# Side-chain chemistry at a nanobody interface with YtrA

A binder that covers a mixed protein surface must bury its nonpolar groups while compensating nearby polar groups for the water they lose. The site considered here, on the HTH-type transcriptional repressor YtrA from Bacillota, poses this problem: aromatic and aliphatic side chains lie among glutamates, glutamines and basic residues on a largely helical surface.

Target sequence: MEKINFDPKFPIYLQVMEAIRKDILAGRLKPGDKVPSVRELASQLGVNPNTIQKALSELEREGLLESARTSGRFVKENSEATRQALESACHQLSERYVQDMLDLGLKLEDISAYLLAYLKTRS

Starting nanobody sequence: EVQLVESGGGLVQPGRSLTLSCAASGFAIRYFGTGWYRQAPGKQRELVAAILGSTTYYADSVKGRFTISRDNAKNSIYLQMNSLRPEDTALYYCAAFDVYVNFANYWGQGTQVTVSS

Co-folded model of the target and the binder:
């Protein structure tokens, strides 16, 4: 887990949830991986253990994590919630890219052409 | 152009209800976290309610009285405020969050709610 620069306008447990969601989407936590314990996350993030427990319980309710009895929590496999989170993240990144290019004075058709040309240089 | 426009504020007596509305344009709210903040005079802005994915959050001071909802087809967010109290008096802001990159991205101008006898 990377250190989080918490936004004071937003509840800490929601920001912890988002950080874990990002790790799942980035593949740093893969399907089937064991999620770090409440105490480990509390230490890593400098956050009250009760806040971590609330964040983990909510991620489980959302379907990104699942419990195995006495073994702890794991990243859920074939999760529809994970697919939806990926779609949202891709849309947010695309919105950011398009807005930044518009701010530079490009039009939508130019932005599309620019991205396609750039992608050819990466392959 | 990205905009969030709040409406539905006003002056009401304690114990009454109001519904706040927030119309979004220039982006699809279904892809973002959404919520309502409020700021009373001389106080810091505080998150009142939010929808993040399937998670709904309410501040303790409003839990059981306020309900947030979202209509993706209308690209709109609502806050149903029941059993209003004088301490609910504030400027209410609609917000959309880019939760992957940042938490504070789009804000409305706010709508005033005043709860007074």
């Amino acid at each position: 887990m990377e250190k989080i620069n918490f936004d004071p306008k937003f509840p800490i447990y929601l920001q912890v949830m988002e950080a874990i969601r990002k790790d799942i989407l980035a593949g740093r936590l893969k399907p089937g991986d064991k999620v770090p314990s409440v105490r480990e996350l509390a230490s890593q993030l400098g956050v009250n253990p009760n806040t971590i427990q609330k964040a983990l319980s909510e991620l489980e309710r959302e379907g990104l994590l699942e419990s195995a009895r006495t073994s702890g929590r794991f990243v859920k496999e074939n999760s529809e919630a994970t697919r939806q989170a990926l779609e949202s993240a891709c849309h947010q990144l695309s919105e950011r890219y398009v807005q930044d290019m518009l701010d530079l004075g490009l039009k939508l058709e130019d932005i599309s052409a620019y991205l396609l040309a750039y992608l050819k240089t990466r392959s | 152009e990205v905009q969030l426009v709040e409406s539905g504020g006003g002056l009401v007596q304690p114990g009454r209800s109001l519904t706040l509305s927030c119309a979004a344009s220039g982006f699809a709210i279904r892809y973002f976290g959404t919520g309502w903040y409020r700021q009373a005079p001389g106080k810091q802005r505080e998150l009142v309610a939010a929808i993040l994915g399937s998670t709904t959050y309410y501040a303790d001071s409003v839990k059981g009285r306020f309900t947030i909802s979202r209509d993706n087809a209308k690209n709109s967010i609502y806050l149903q405020m029941n059993s209003l109290r004088p301490e609910d008096t504030a400027l209410y802001y609609c917000a959309a969050f880019d939760v992957y990159v940042n938490f504070a991205n789009y804000w409305g101008q706010g709508t005033q709610v005043t709860v007074s006898s």

All structures and binding outcomes described here are computed predictions, and none has been measured experimentally. Numbering runs sequentially along each chain and follows no antibody scheme. Each design is made from, and compared with, the best one so far, called the reference.

## Y31H

Tyr31, in the binder's CDR1, rests against target Glu87, Ser88 and His91 and makes a backbone hydrogen bond to Gln92. With histidine in its place, predicted binding is essentially unchanged, and the starting design remains the reference. His31 keeps these contacts and adds a hydrogen bond to target Ser88, suggesting that either ring can cover this stretch of helix.

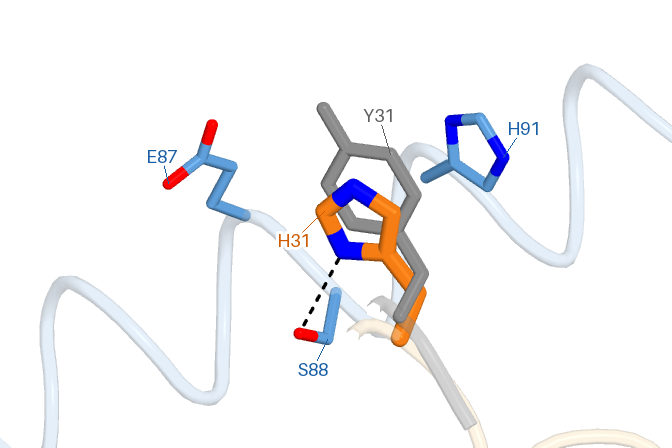
Y31H beside target Glu87, Ser88 and His91, with the old side chain gray, the new one orange and target residues blue. These views use one predicted model apiece and draw its polar contacts as dashes; a bond that most other predictions lack is treated as absent in the text.

## G26N, S54H, T55N and V99L

In CDR2, Ser54 makes a backbone hydrogen bond to target Arg61, while Thr55 touches target Met17 and hydrogen-bonds to Glu58 and Glu62. Gly26 in CDR1 grazes target Glu95, and Val99 in CDR3 meets target Glu18. Together, the four substitutions reduce predicted binding. The variant cannot be placed reliably on the target, so disruption of the threonine's hydrogen bonds is only one possible cause.

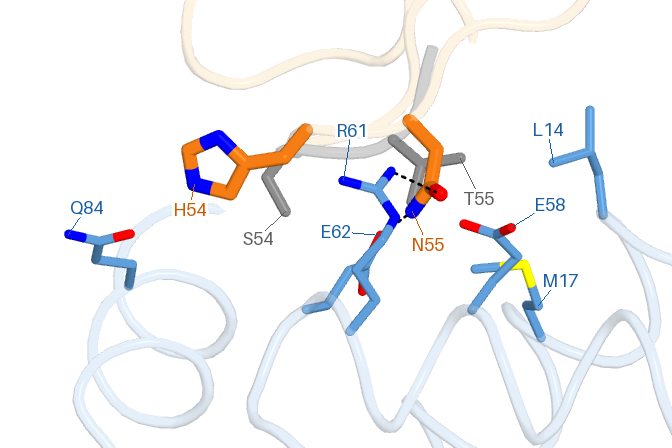
T55N and S54H with target Met17, Glu58, Arg61 and Glu62.

## L52S

Leu52 in CDR2 lies against target Phe10 and Leu14. Changing it alone to serine gives a poorer predicted binder. No dependable binding geometry emerges, but a small hydroxyl-bearing side chain probably cannot cover these two hydrophobic residues as leucine does.

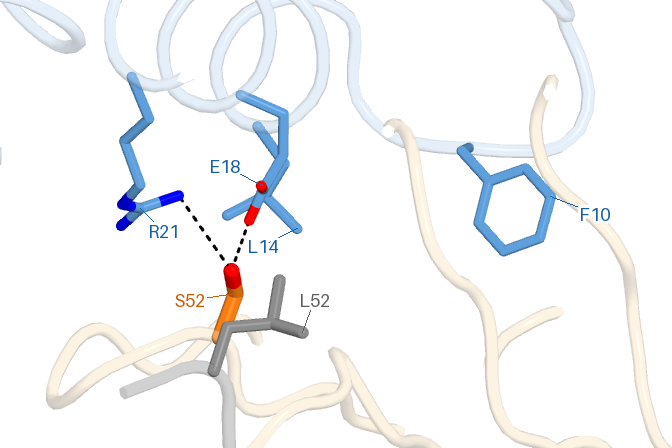
L52S with target Phe10, Leu14, Glu18 and Arg21.

## G26Y, S54Y, T55H and V99Y

Rings replace binder Gly26, near target Glu95, and binder Val99, against target Glu18. They also replace the CDR2 pair Ser54 and Thr55, which bond to target Glu58, Arg61 and Glu62. Predicted affinity is about the same, so the reference stands.

Binder His55 preserves the hydrogen bond to target Glu58 and the backbone bond to Glu62, and adds one to Tyr13. Binder Tyr54 bonds to target Gln84, and binder Tyr99 gains a backbone bond to target Lys22. These gains may be offset by lost packing, since binder Leu47 and Leu52 part from target Pro11 and Phe10, respectively.

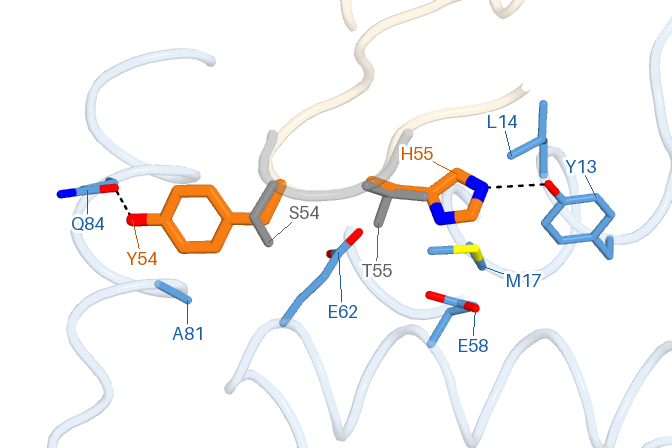
T55H and S54Y with target Tyr13, Met17, Glu58, Glu62 and Gln84.

## F27K, S54K, D98H and F103T

Binder Phe27 and Asp98 make only marginal contact with target Glu95 and Gln92, respectively, and binder Ser54 has its backbone bond to target Arg61. Phe103 in CDR3 spans target Phe10, Gln15 and Glu18. The design is level with the reference by the score and is not kept.

Binder Thr103 gives up the phenylalanine's contacts, but binder Lys27 and Lys54 settle against target Glu95 and Glu62, and binder Val101 reaches target Gln92 and Leu93. Losses in one region appear to balance gains in others.

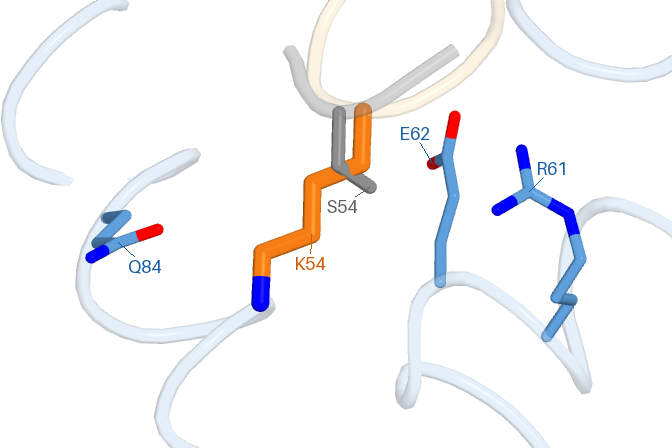
S54K with target Arg61, Glu62 and Gln84.

## Y57I, F97L, D98Y and Y100Q

Tyr57 in CDR2 covers target Pro11, Tyr13 and Leu14. In CDR3, Phe97 meets target Phe10, Asp98 skims target Gln92, and Tyr100 lies on target Lys22 and Ala89. Predicted affinity is lower after these substitutions, and the modelled complex is uncertain. Removing three contacting rings plausibly costs buried surface, although no single substitution can be blamed.

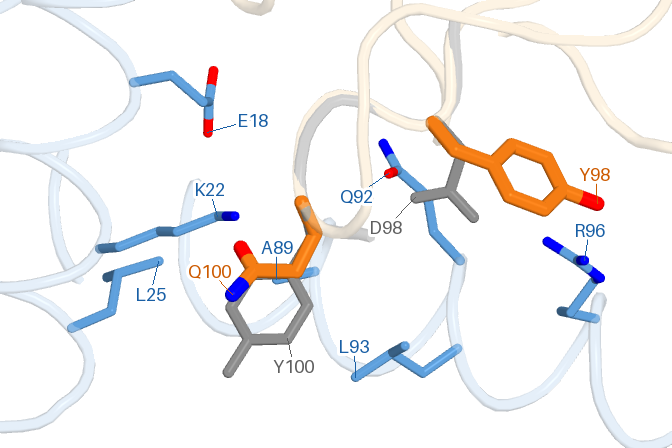
Y100Q and D98Y with target Lys22, Ala89, Gln92 and Arg96.

## L52S, T55D, Y57I and Y100F

Binder Leu52 and Tyr57 share the hydrophobic patch around target Leu14, binder Thr55 bonds to target Glu58 and Glu62, and binder Tyr100 contacts target Lys22 and Ala89. This combination is inferior by the score and has no trustworthy pose. L52S is already unfavorable alone, and an aspartate beside two glutamates may add repulsion.

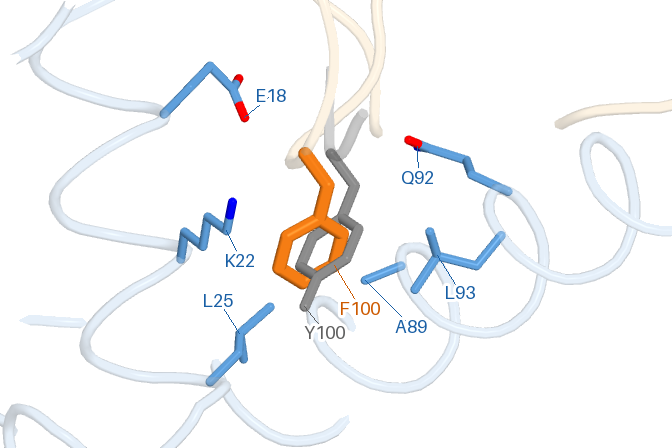
Y100F with target Lys22, Leu25, Ala89 and Leu93.

## L52D

Aspartate replaces binder Leu52, the neighbor of target Phe10 and Leu14. Predicted binding is reduced. The new contacts cannot be established, but burying a carboxylate against hydrocarbon is generally costly. Together with the serine result, this suggests that the position needs a nonpolar side chain.

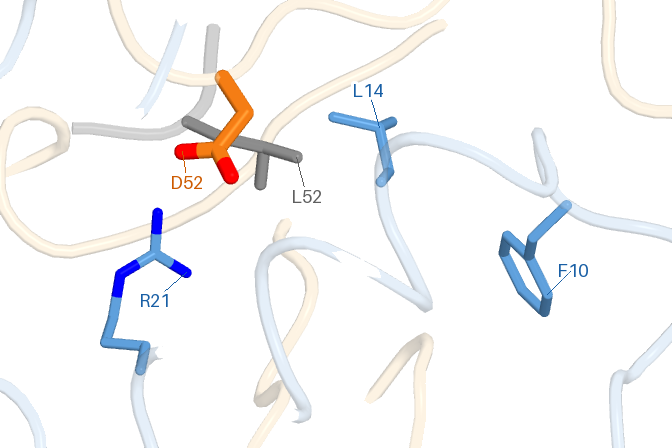
L52D with target Phe10, Leu14 and Arg21.

## R30S, F32Y, T55S and V99I

In CDR1, Arg30 forms a salt bridge with target Glu87, and Phe32 leans on target Gln92 and Glu95. Binder Thr55 engages target Met17, Glu58 and Glu62, and binder Val99 touches target Glu18. The resulting design is a poorer predicted binder, with no well-defined placement. Loss of the salt bridge or of the threonine's methyl group could contribute, but the effects cannot be separated.

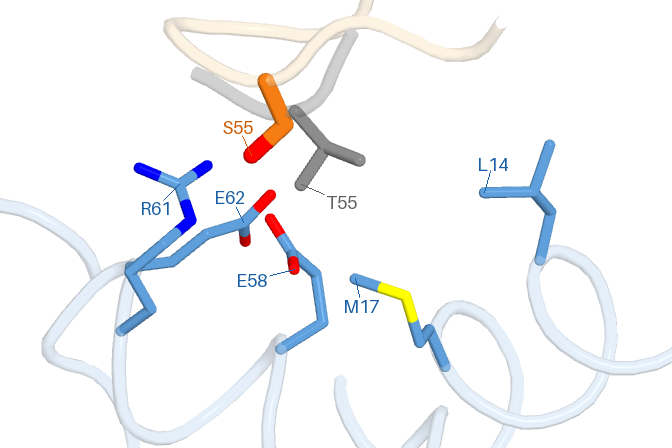
T55S, laid onto the reference pose, with target Met17, Glu58, Arg61 and Glu62.

## F32Y, L52D, F97L and V99I

Binder Leu52 and Phe97 both contact target Phe10, while binder Phe32 lies on target Gln92 and Glu95, and binder Val99 on target Glu18. Substituting all four lowers predicted affinity and leaves the geometry unresolved. L52D may be sufficient to explain this, so little can be inferred about its companions.

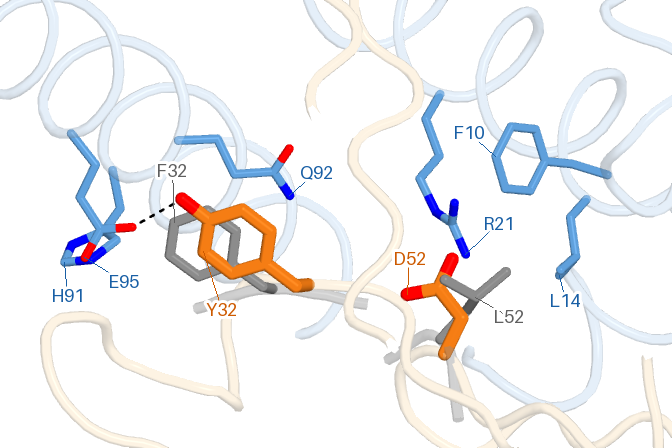
L52D and F32Y with target Phe10, Leu14, Gln92 and Glu95.

## F97I

Phe97, near the start of CDR3, sits against Phe10 in a target loop. With isoleucine here, predicted binding is improved, and this design becomes the reference.

Binder Ile97 still touches target Phe10, so that contact does not require two aromatic rings. Elsewhere, binder Tyr106 gains contact with target Glu95, while binder Thr55 loses its packing against target Met17. The smaller, branched side chain may let CDR3 settle more favorably, although the contacts alone do not establish why.

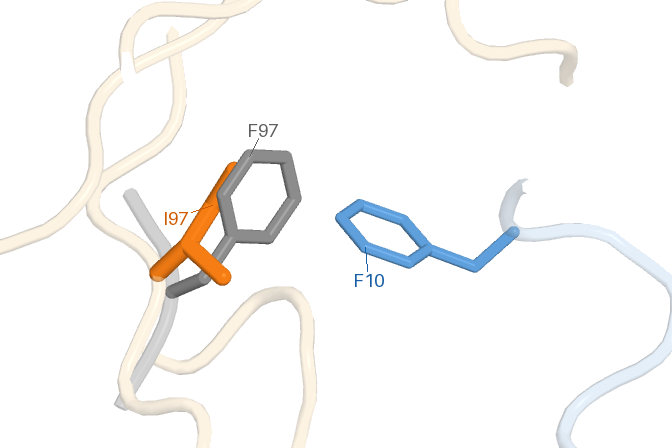
F97I beside target Phe10.

## T55R

Binder Thr55, which hydrogen-bonds to target Glu58 and Glu62, becomes arginine. Predicted binding is greatly reduced, and no reliable complex is obtained. Although a positive charge might seem suited to two glutamates, arginine is probably too long to reproduce the close hydrogen bonds without displacing CDR2.

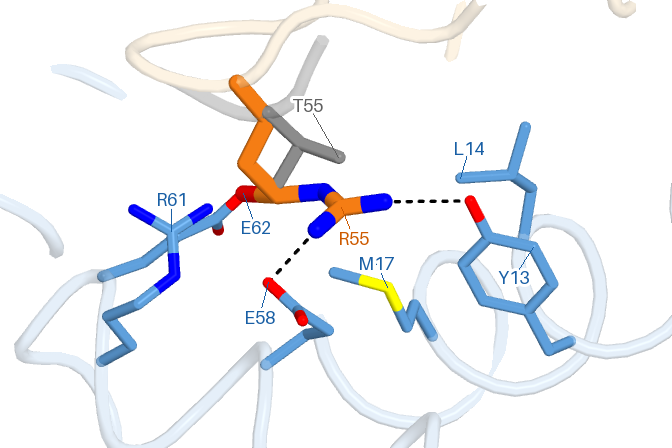
T55R with target Tyr13, Met17, Glu58, Arg61 and Glu62.

## D98N

In the current reference, Asp98 of CDR3 touches target Gln92 and forms a salt bridge with target Arg96. Its neutral counterpart, asparagine, gives higher predicted affinity and is carried forward with F97I.

The salt bridge disappears, and binder Asn98 instead hydrogen-bonds to the backbone of target Gln92. An amide can donate a hydrogen bond where a carboxylate cannot, which may seat the loop better. Binder Tyr100 also gains contact with target Gln92, and binder Ser54 and Val99 add backbone bonds to target Glu62 and Lys22, respectively.

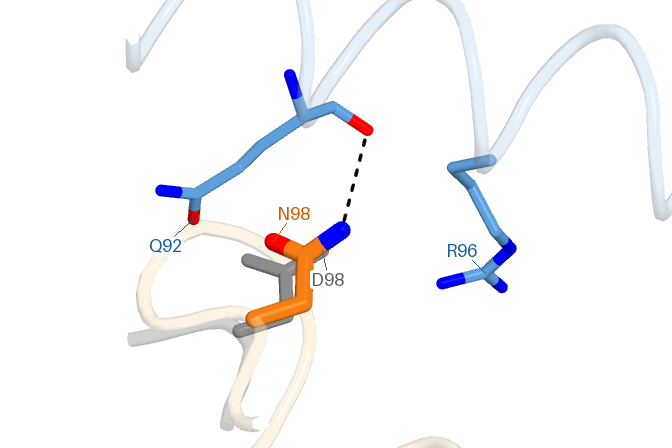
D98N with target Gln92 and Arg96.

## Y31L, G33L, Y57M and Y106G

Binder Tyr31 now hydrogen-bonds to target Glu87 as well as lying along its helix, and binder Gly33 brushes target Gln92. Binder Tyr57 covers target Pro11, Tyr13 and Leu14, while Tyr106 in CDR3 bonds to target Glu95. The design is far inferior by the score, and its contacts cannot be assigned. Losing three tyrosines probably removes both packing and hydrogen bonds, and leucine may crowd the space left by glycine.

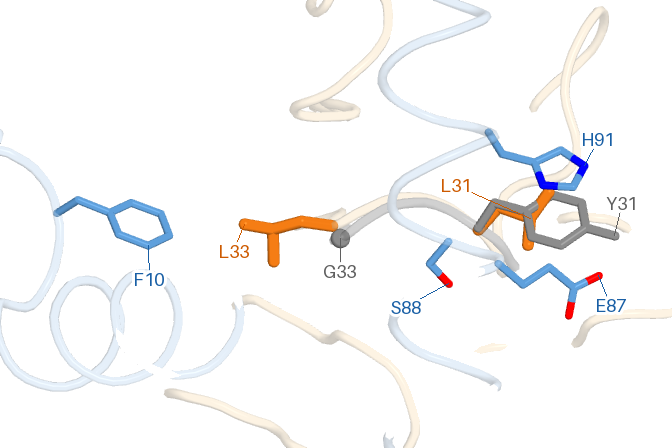
Y31L and G33L, laid onto the reference pose, with target Phe10, Glu87, Ser88 and His91.

## I29V, L52I, N102D and N105G

Of these binder residues, only Leu52 has persistent partners, target Phe10 and Leu14. Ile29 in CDR1 and Asn102 and Asn105 in CDR3 have none. The design is a better predicted binder, and all four substitutions enter the reference.

Binder Asp102 forms a salt bridge with target Arg96, the partner given up by D98N. Binder Ile52 keeps only target Leu14, and binder Val29 and Gly105 still make no lasting contact. Binder Phe103 gains contact with target Glu18, while binder Val99 loses its bond to target Lys22. The new charge pair is a plausible source of the gain, but no design isolates it.

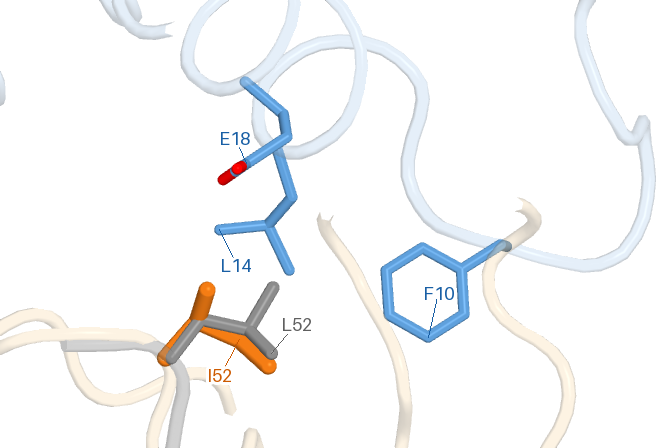
L52I with target Phe10, Leu14 and Glu18.

## S54Y, T55Y, I97H and F103Y

Binder Ser54 and Thr55 tie CDR2 to target Glu58, Arg61 and Glu62, while binder Ile97 and Phe103 both touch target Phe10. Predicted affinity is much lower with these substitutions, which are discarded. Without a credible pose the cause is uncertain. Tyrosine at binder position 54 is tolerated in an earlier combination, so excess bulk at 55 or added polarity around target Phe10 seems more likely.

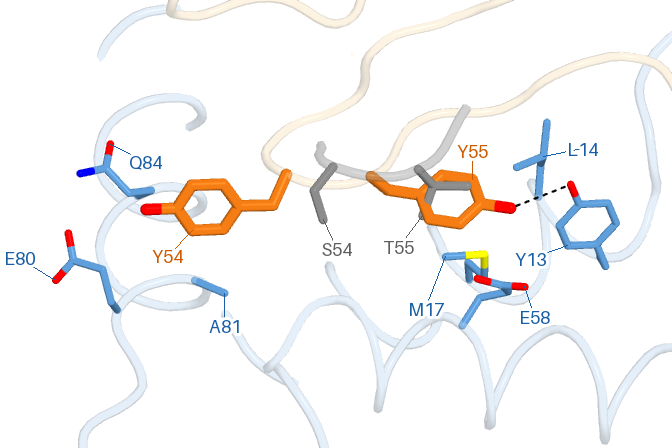
T55Y and S54Y with target Tyr13, Met17, Glu58 and Gln84.

## The best design and what the predictions favor

The best design carries I29V, L52I, F97I, D98N, N102D and N105G. It is a far better predicted binder than the starting nanobody, although its interface is modelled with only moderate confidence.

Final nanobody sequence: EVQLVESGGGLVQPGRSLTLSCAASGFAVRYFGTGWYRQAPGKQRELVAAIIGSTTYYADSVKGRFTISRDNAKNSIYLQMNSLRPEDTALYYCAAINVYVDFAGYWGQGTQVTVSS

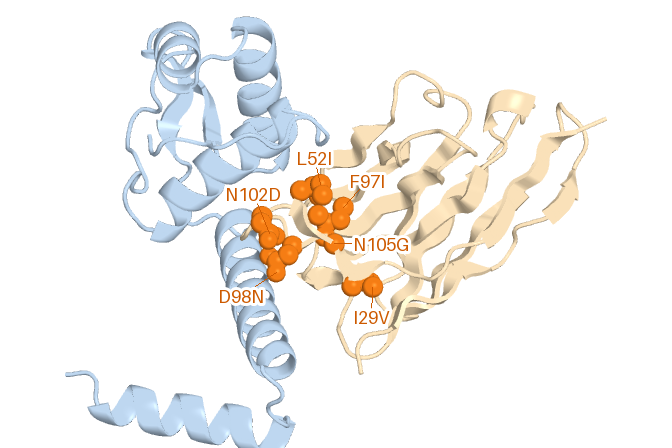
The whole final complex, with the target pale blue, the binder pale orange and side chains that differ from the start as orange spheres.

Over the target patch formed by Phe10, Pro11, Tyr13 and Leu14, the predictions favor hydrophobic cover, supplied by the binder's framework Leu47 and its loop residues Ile52, Tyr57, Ile97 and Phe103. Binder position 52 suits leucine or isoleucine, and isoleucine is preferred to phenylalanine at 97. Beside target Glu58 and Glu62, they favor a hydrogen-bonding threonine at binder position 55, with histidine tolerated in one combination.

Along the target helix from Glu87 to Arg96, the favored binder presents rings at positions 31, 32, 100 and 106, a neutral amide at 98 and, less certainly, a carboxylate at 102. Position 54 appears comparatively permissive. The clearest substitutions to avoid are serine or aspartate at 52 and arginine at 55, and designs that remove three contacting rings at once also fare poorly in the predictions.